Researcher: The target is a DUF6388 family protein from Robbsia, possibly just one domain of it: MSPEQLAEATRRFLEKNPKIANRIDMAAISDARQHDVSEDETRRFHIERAIGQQARMFNLDPYRYLLRLGVDDPAERERLSDAYDREAAQELGMTLEEYRKPTAAH

The starting binder is a nanobody, numbered sequentially along its chain: EVQLVESGGGVVQPGGSLRLSCVASRISLALSTIAWYRQTPGNQRDWLATIRPDGRPFYADSVKGRFTVSRDNAKNTVYLQMNSLRPEDTALYYCRDRMLNYWGQGTLVTVSS

This is the structural model for those sequences.
């Protein structure tokens, strides 16, 4: 997925979850003051943590969760998802089916 | 801008160890699948190791048992621990973010007696 698609997925995540967005904003201000760090960097960290937590709640890896948020066309989502997995599986020398198996299978 | 920066390369004797780091600016690596590659002059890049967001690692046969990939999400860093280094491990080493398809500039590892 492109940086523009990731940015759009992030905006939509915050729009759909206004209570989470408010907590992130408050946490970013508090952390910036307490640790004298950039609000923007701290805010970004909290956003990404929250996205990861939501992906787990839907039993999705973060890439599929971000695709659902940032890419409207189901065919494009499937194409991007397949391309991501096919390239990874090919590089690892395994079939796509093997790559997609749950981690518990060993 | 988004950048991946490798570090930890250097000169080491055969049998030695090095730990490479891959640090990102402007993005979190915690959500990404990160891979390590190396390249020698005149050759294509060779895949070495991959680590998924869930922490599951994968290794090329050529480095299995000698190299370990790991992540420290609190430091926004992915590591490649290289042990039992051999002269044929001499190369420029790269990390790659597979989600956004960004590459680092590389860090040089030289293994010489």

What is the site like?

Modeller: It is mostly helical. The target offers acidic Glu48, Glu87 and Glu91, basic Arg44 and Arg49, and nonpolar or aromatic residues such as Leu6, Phe45, Leu66, Tyr84, Leu92 and Tyr99. Met1 and His106 lie in loops at its two ends. All structures and outcomes here are computed predictions, with no lab measurement behind them. The starting nanobody has no reliable placement on the target.

Researcher: What does T50V, in the binder's CDR2, do?

Modeller: It ranks worse than the start. Valine swaps threonine's hydroxyl for a methyl group, but neither design docks convincingly, so contacts can't explain the drop.

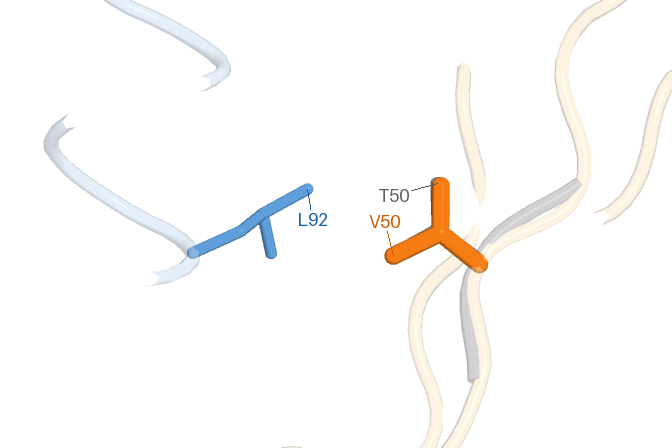
T50V near target Leu92, with the old binder laid onto the new pose, the old side chain gray, the new one orange and target residues blue. The close-ups each come from a single predicted structure, whose polar contacts are dashed; the discussion ignores those that don't recur across predictions.

Researcher: How about T33L in CDR1 with R96H in CDR3?

Modeller: The pair is expected to hurt. It removes a hydroxyl and most of a positive charge, but the placement stays uncertain and neither edit can be singled out.

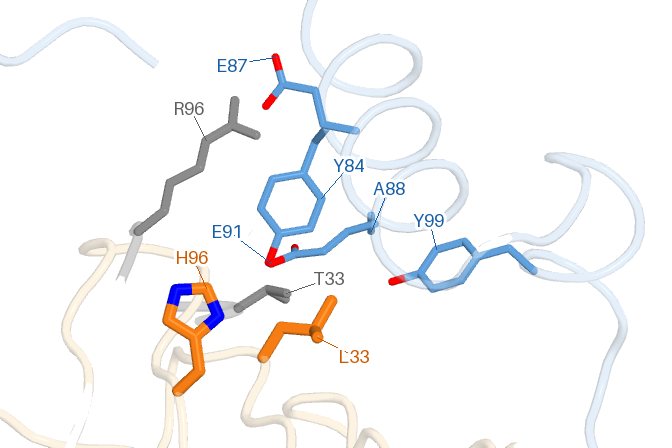
T33L and R96H with target Tyr84, Glu87, Ala88, Glu91 and Tyr99.

Researcher: And L31H, in CDR1?

Modeller: That is a predicted loss. A polar ring replaces a nonpolar side chain, with no trustworthy contacts before or after. The start remains the best design so far.

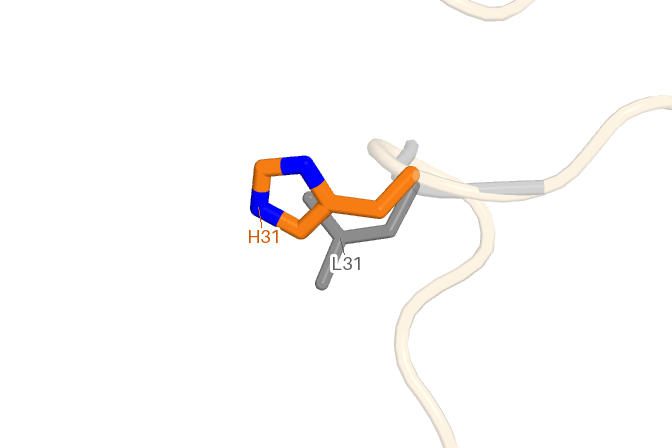
L31H, with the old binder laid onto the new pose and no target residue close enough to draw.

Researcher: What happens with A30H in CDR1 and R98K in CDR3?

Modeller: This candidate ranks far better and becomes the best design so far. A credible complex now appears. The binder's His30 hydrogen-bonds to target Glu48 and rests against it, while its Lys98 lies along target Glu87 and forms a salt bridge with Glu91. Both side chains suit acidic partners, though the credit can't be divided between them.

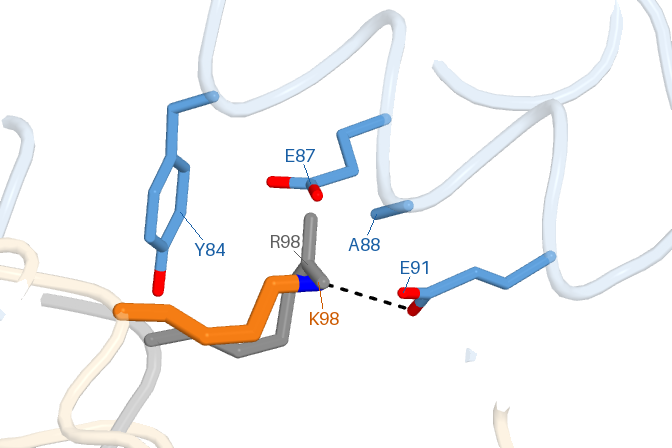
R98K with target Tyr84, Glu87, Ala88 and Glu91.

Researcher: What about T50W in CDR2?

Modeller: It is expected to help, and it is carried forward. Thr50 only grazes target Glu91, whereas tryptophan lies against Ala88, Glu91 and Leu92. Its broad ring probably covers surface that threonine or valine is too small to reach. Elsewhere, binder Tyr37 meets target Glu91, binder Arg52 gains a hydrogen bond to target His106, and Lys98's contact with Glu87 becomes a salt bridge.

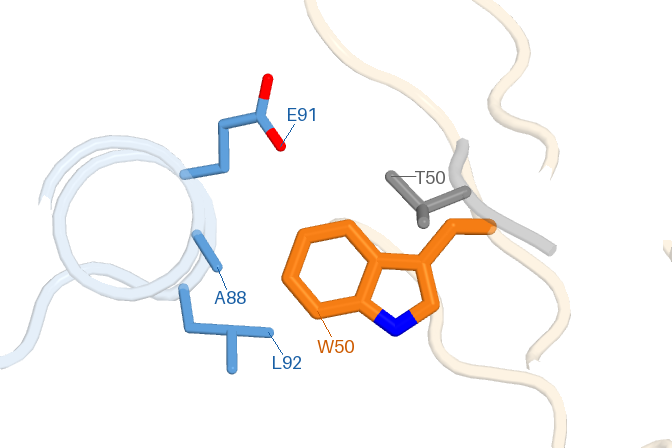
T50W with target Ala88, Glu91 and Leu92.

Researcher: How does T33E fare in CDR1?

Modeller: It ranks worse than the best design so far. Glutamate keeps threonine's hydrogen bond to target Tyr84 and adds packing there, but the pose shifts. Despite new hydrogen bonds elsewhere, binder Arg52 loses its bonds to target Tyr99 and His106, and binder Trp47 stops packing against Glu91. A negative charge may sit poorly near this acidic stretch.

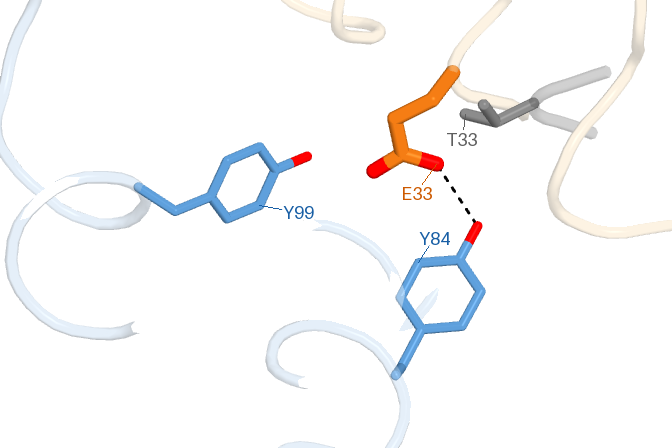
T33E with target Tyr84 and Tyr99.

Researcher: And H30D, in the same loop?

Modeller: The predicted loss is large. His30 now simply rests against target Glu48, while aspartate forms a salt bridge with the target's Arg56 in a shifted pose. Binder Arg26 picks up target Glu41, but the hydrogen bonds from binder Ser28 to Glu48 and from Thr33 to Tyr84 disappear. Repulsion from Glu48 plausibly displaces the loop, and new salt bridges don't compensate.

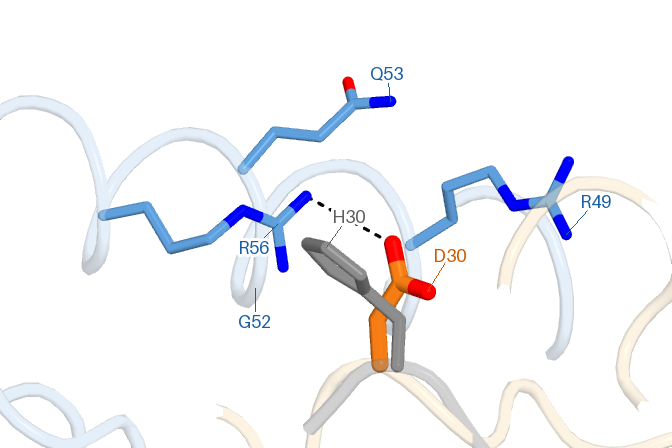
H30D with target Arg49, Gly52, Gln53 and Arg56, the old binder laid onto the new pose.

Researcher: What do R96S and Y102M do together in CDR3?

Modeller: They are predicted to bind far worse. In the best design so far, Arg96 forms a salt bridge with target Glu87 and Tyr102 leans on target Pro3. With the charge and the ring both gone, the binder has no dependable placement.

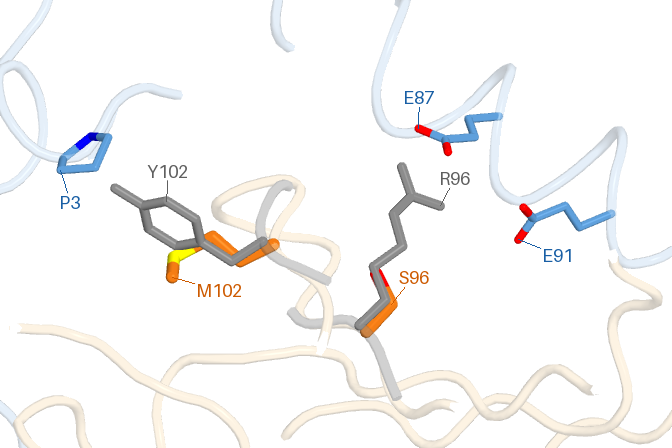
R96S and Y102M with target Pro3, Glu87 and Glu91.

Researcher: How about R56Q in CDR2 with L100N in CDR3?

Modeller: That candidate ranks far worse. The binder's Arg56 hydrogen-bonds to the backbone of target His106, while glutamine only brushes Ala105 and His106. Leu100 sits against target Met1 and Leu6, while asparagine hardly reaches Leu6. Neighbouring binder Met99 also loses its backbone hydrogen bond with Met1. A polar amide seems ill suited to that greasy patch, though either edit could contribute.

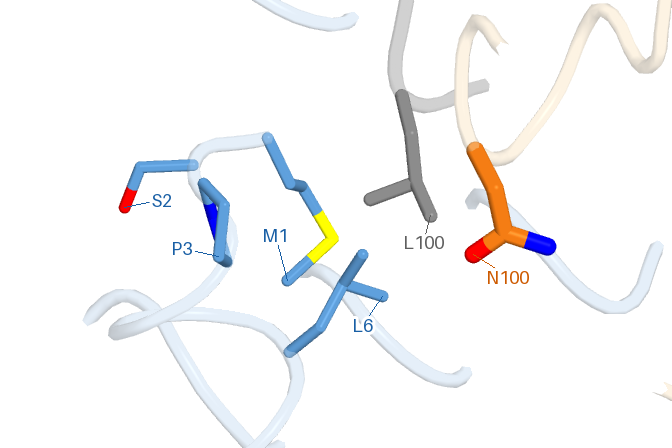
L100N with target Met1, Ser2, Pro3 and Leu6.

Researcher: What about R96Q with Y102S?

Modeller: These are expected to hurt badly. The salt bridge to target Glu87 and the contact with Pro3 give way to an uncertain pose. Glutamine keeps much of arginine's length without its charge, so charge may matter, but the tyrosine is removed too.

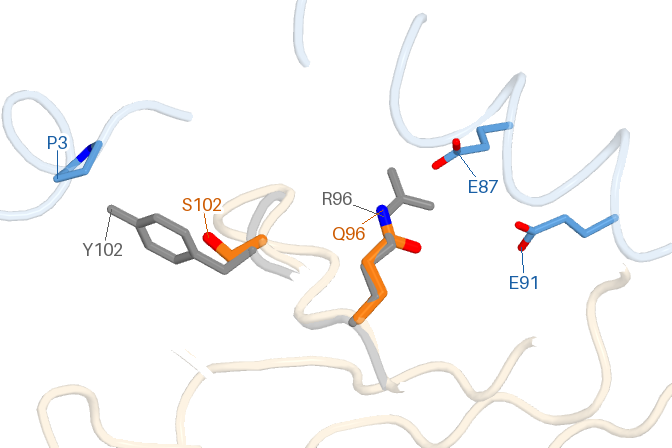
R96Q and Y102S with target Pro3, Glu87 and Glu91, the variant laid onto the earlier design's pose.

Researcher: And T33L in CDR1 with R56S in CDR2?

Modeller: The ranking is essentially unchanged, and the pair isn't kept. Leucine trades the hydrogen bond to target Tyr84 for packing against it. Serine makes no lasting contact where arginine reaches the His106 backbone, and binder Arg52 loses its bond to Tyr99. Unless the effects cancel, these bonds seem dispensable, which makes L100N the likelier cause of the drop seen alongside R56Q.

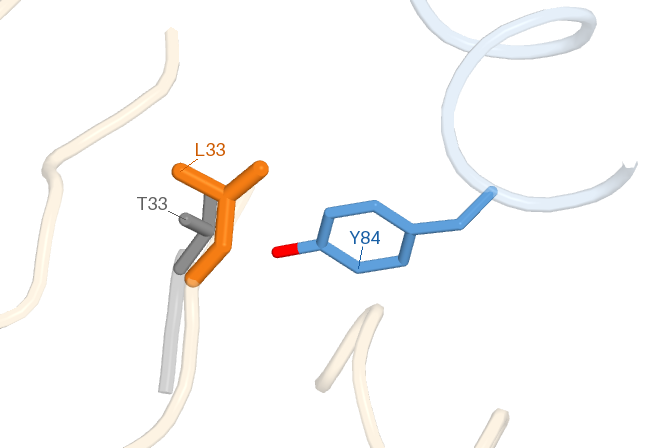
T33L with target Tyr84.

Researcher: What does R52N do in CDR2?

Modeller: It ranks about level, so Arg52 stays. Arginine hydrogen-bonds to target Tyr99 and His106, while the shorter asparagine only skims His106. Binder Lys98 also loses its salt bridge with Glu87. These polar contacts may add little net benefit, since water can satisfy the same groups.

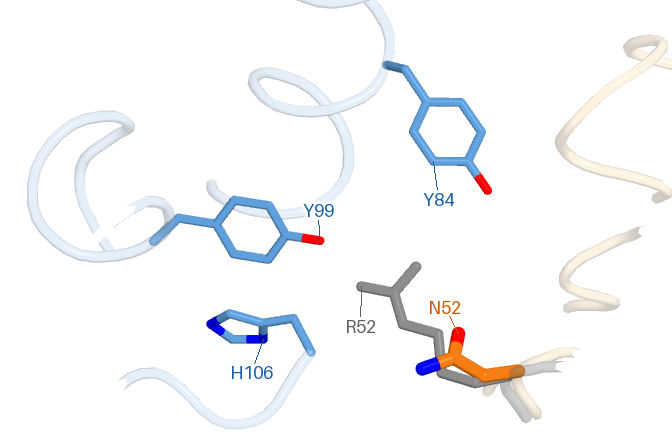
R52N with target Tyr84, Tyr99 and His106.

Researcher: How do S28Q in CDR1 and L100A in CDR3 fare?

Modeller: They bring a large predicted loss. Ser28 hydrogen-bonds to and touches target Glu48, and Leu100 covers Met1 and Leu6. After the edits, no convincing complex remains. Glutamine could crowd its position and alanine could leave a gap, and this candidate can't separate the two.

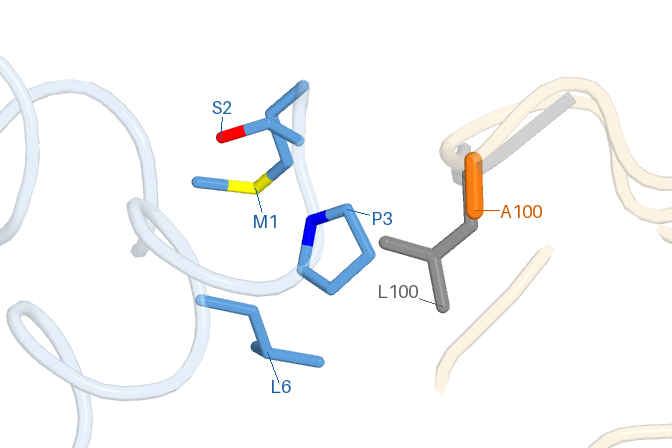
L100A with target Met1, Ser2, Pro3 and Leu6, the variant laid onto the earlier design's pose.

Researcher: What about H30Y in CDR1?

Modeller: It is predicted to bind far worse. Tyrosine leaves histidine's partner, target Glu48, for Arg49, Gly52 and Gln53, and the pose shifts. Binder Ser28 bonds to Glu48 through its backbone instead of its side chain, Thr33 loses target Tyr84, and Tyr37 loses Glu91. With aspartate also unfavorable, the position seems to prefer a compact ring without negative charge.

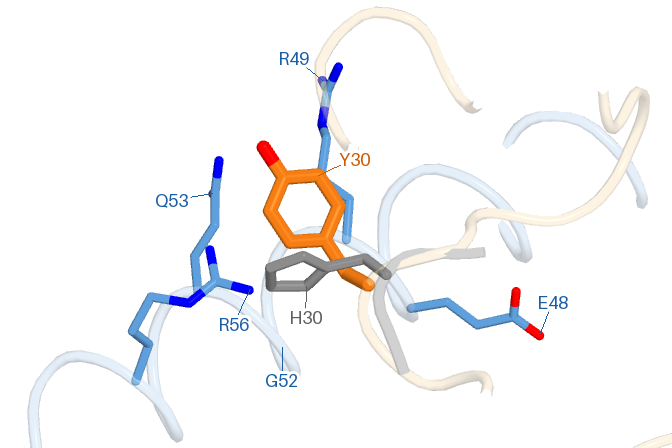
H30Y with target Glu48, Arg49, Gly52, Gln53 and Arg56, the old binder laid onto the new pose.

Researcher: And S28G, also in CDR1?

Modeller: That is a predicted gain, giving a new best design so far. Serine's side-chain contacts with target Glu48 are replaced by a hydrogen bond from glycine's backbone. Binder His30 now also meets target Arg49, framework Ala74 meets Phe45, and Arg96 adds a salt bridge with Glu91, although Thr33 loses its bond to Tyr84. Glycine's small size and flexibility may let the loop settle closer.

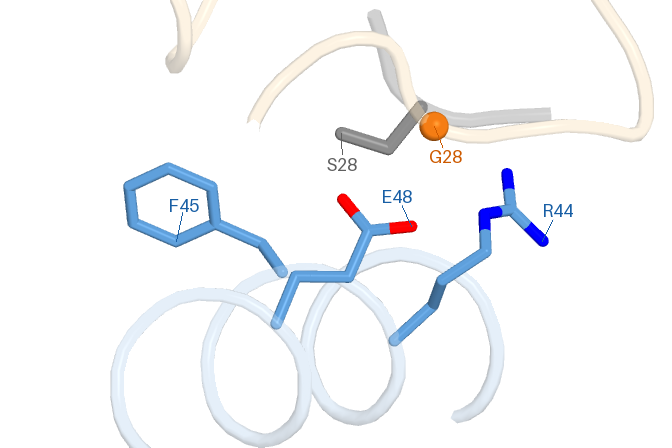
S28G with target Arg44, Phe45 and Glu48.

Researcher: What does L100F do in CDR3?

Modeller: It ranks far worse and isn't kept. Leucine sits on target Met1 and Leu6, but phenylalanine ends up against Glu48. Binder Trp50 gains contact with Glu91, yet Leu31 loses target Leu66, Ala74 loses Phe45, and Arg52 loses its bond to the His106 backbone. Being nonpolar appears insufficient here, and leucine's shape probably matters too.

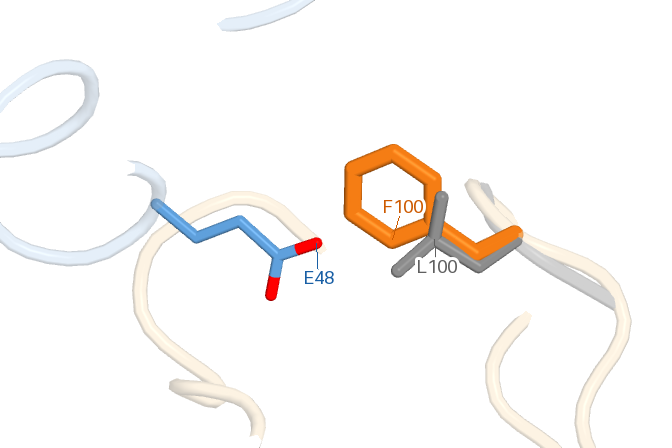
L100F with target Glu48, the old binder laid onto the new pose.

Researcher: Which design comes out best overall?

Modeller: The one carrying S28G, A30H, T50W and R98K. It ranks far better than the start, and its interface is confidently predicted.

Its sequence is: EVQLVESGGGVVQPGGSLRLSCVASRIGLHLSTIAWYRQTPGNQRDWLAWIRPDGRPFYADSVKGRFTVSRDNAKNTVYLQMNSLRPEDTALYYCRDKMLNYWGQGTLVTVSS

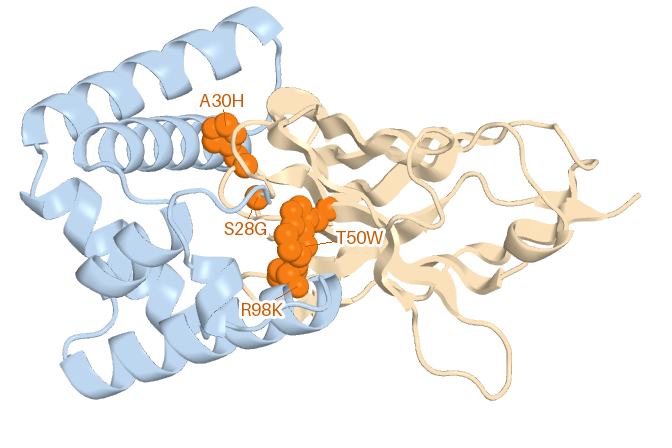
The whole final complex, with the target pale blue, the binder pale orange and the side chains that differ from the start as orange spheres.

Researcher: So what does this target want from a binder?

Modeller: Around target Glu48, the predictions favor a CDR1 with glycine at 28, bonding through its backbone, and histidine at 30. Binder Leu31 adds packing against target Glu48, Ile51, Pro62 and Leu66.

At target Glu87 and Glu91, they favor positive charge, supplied by binder Arg96 and Lys98, though neither position is edited alone. Beside these, they favor a large aromatic at 50. That tryptophan and binder Trp47 and Phe58 all cover target Leu92, while binder Tyr37 hydrogen-bonds to Glu91.

At target Met1 and Leu6, they favor the flexible nonpolar side chains of binder Met99 and Leu100, with Met99 also reaching target Tyr63 and Leu66. The hydrogen bonds from binder Thr33, Arg52 and Arg56 look more negotiable.

The predictions argue against acidic residues at binder positions 30 and 33, tyrosine at 30, phenylalanine at 100, and replacing Arg96 and Tyr102 together. Small or polar residues at 100 also look unfavorable, though that evidence comes only from paired edits.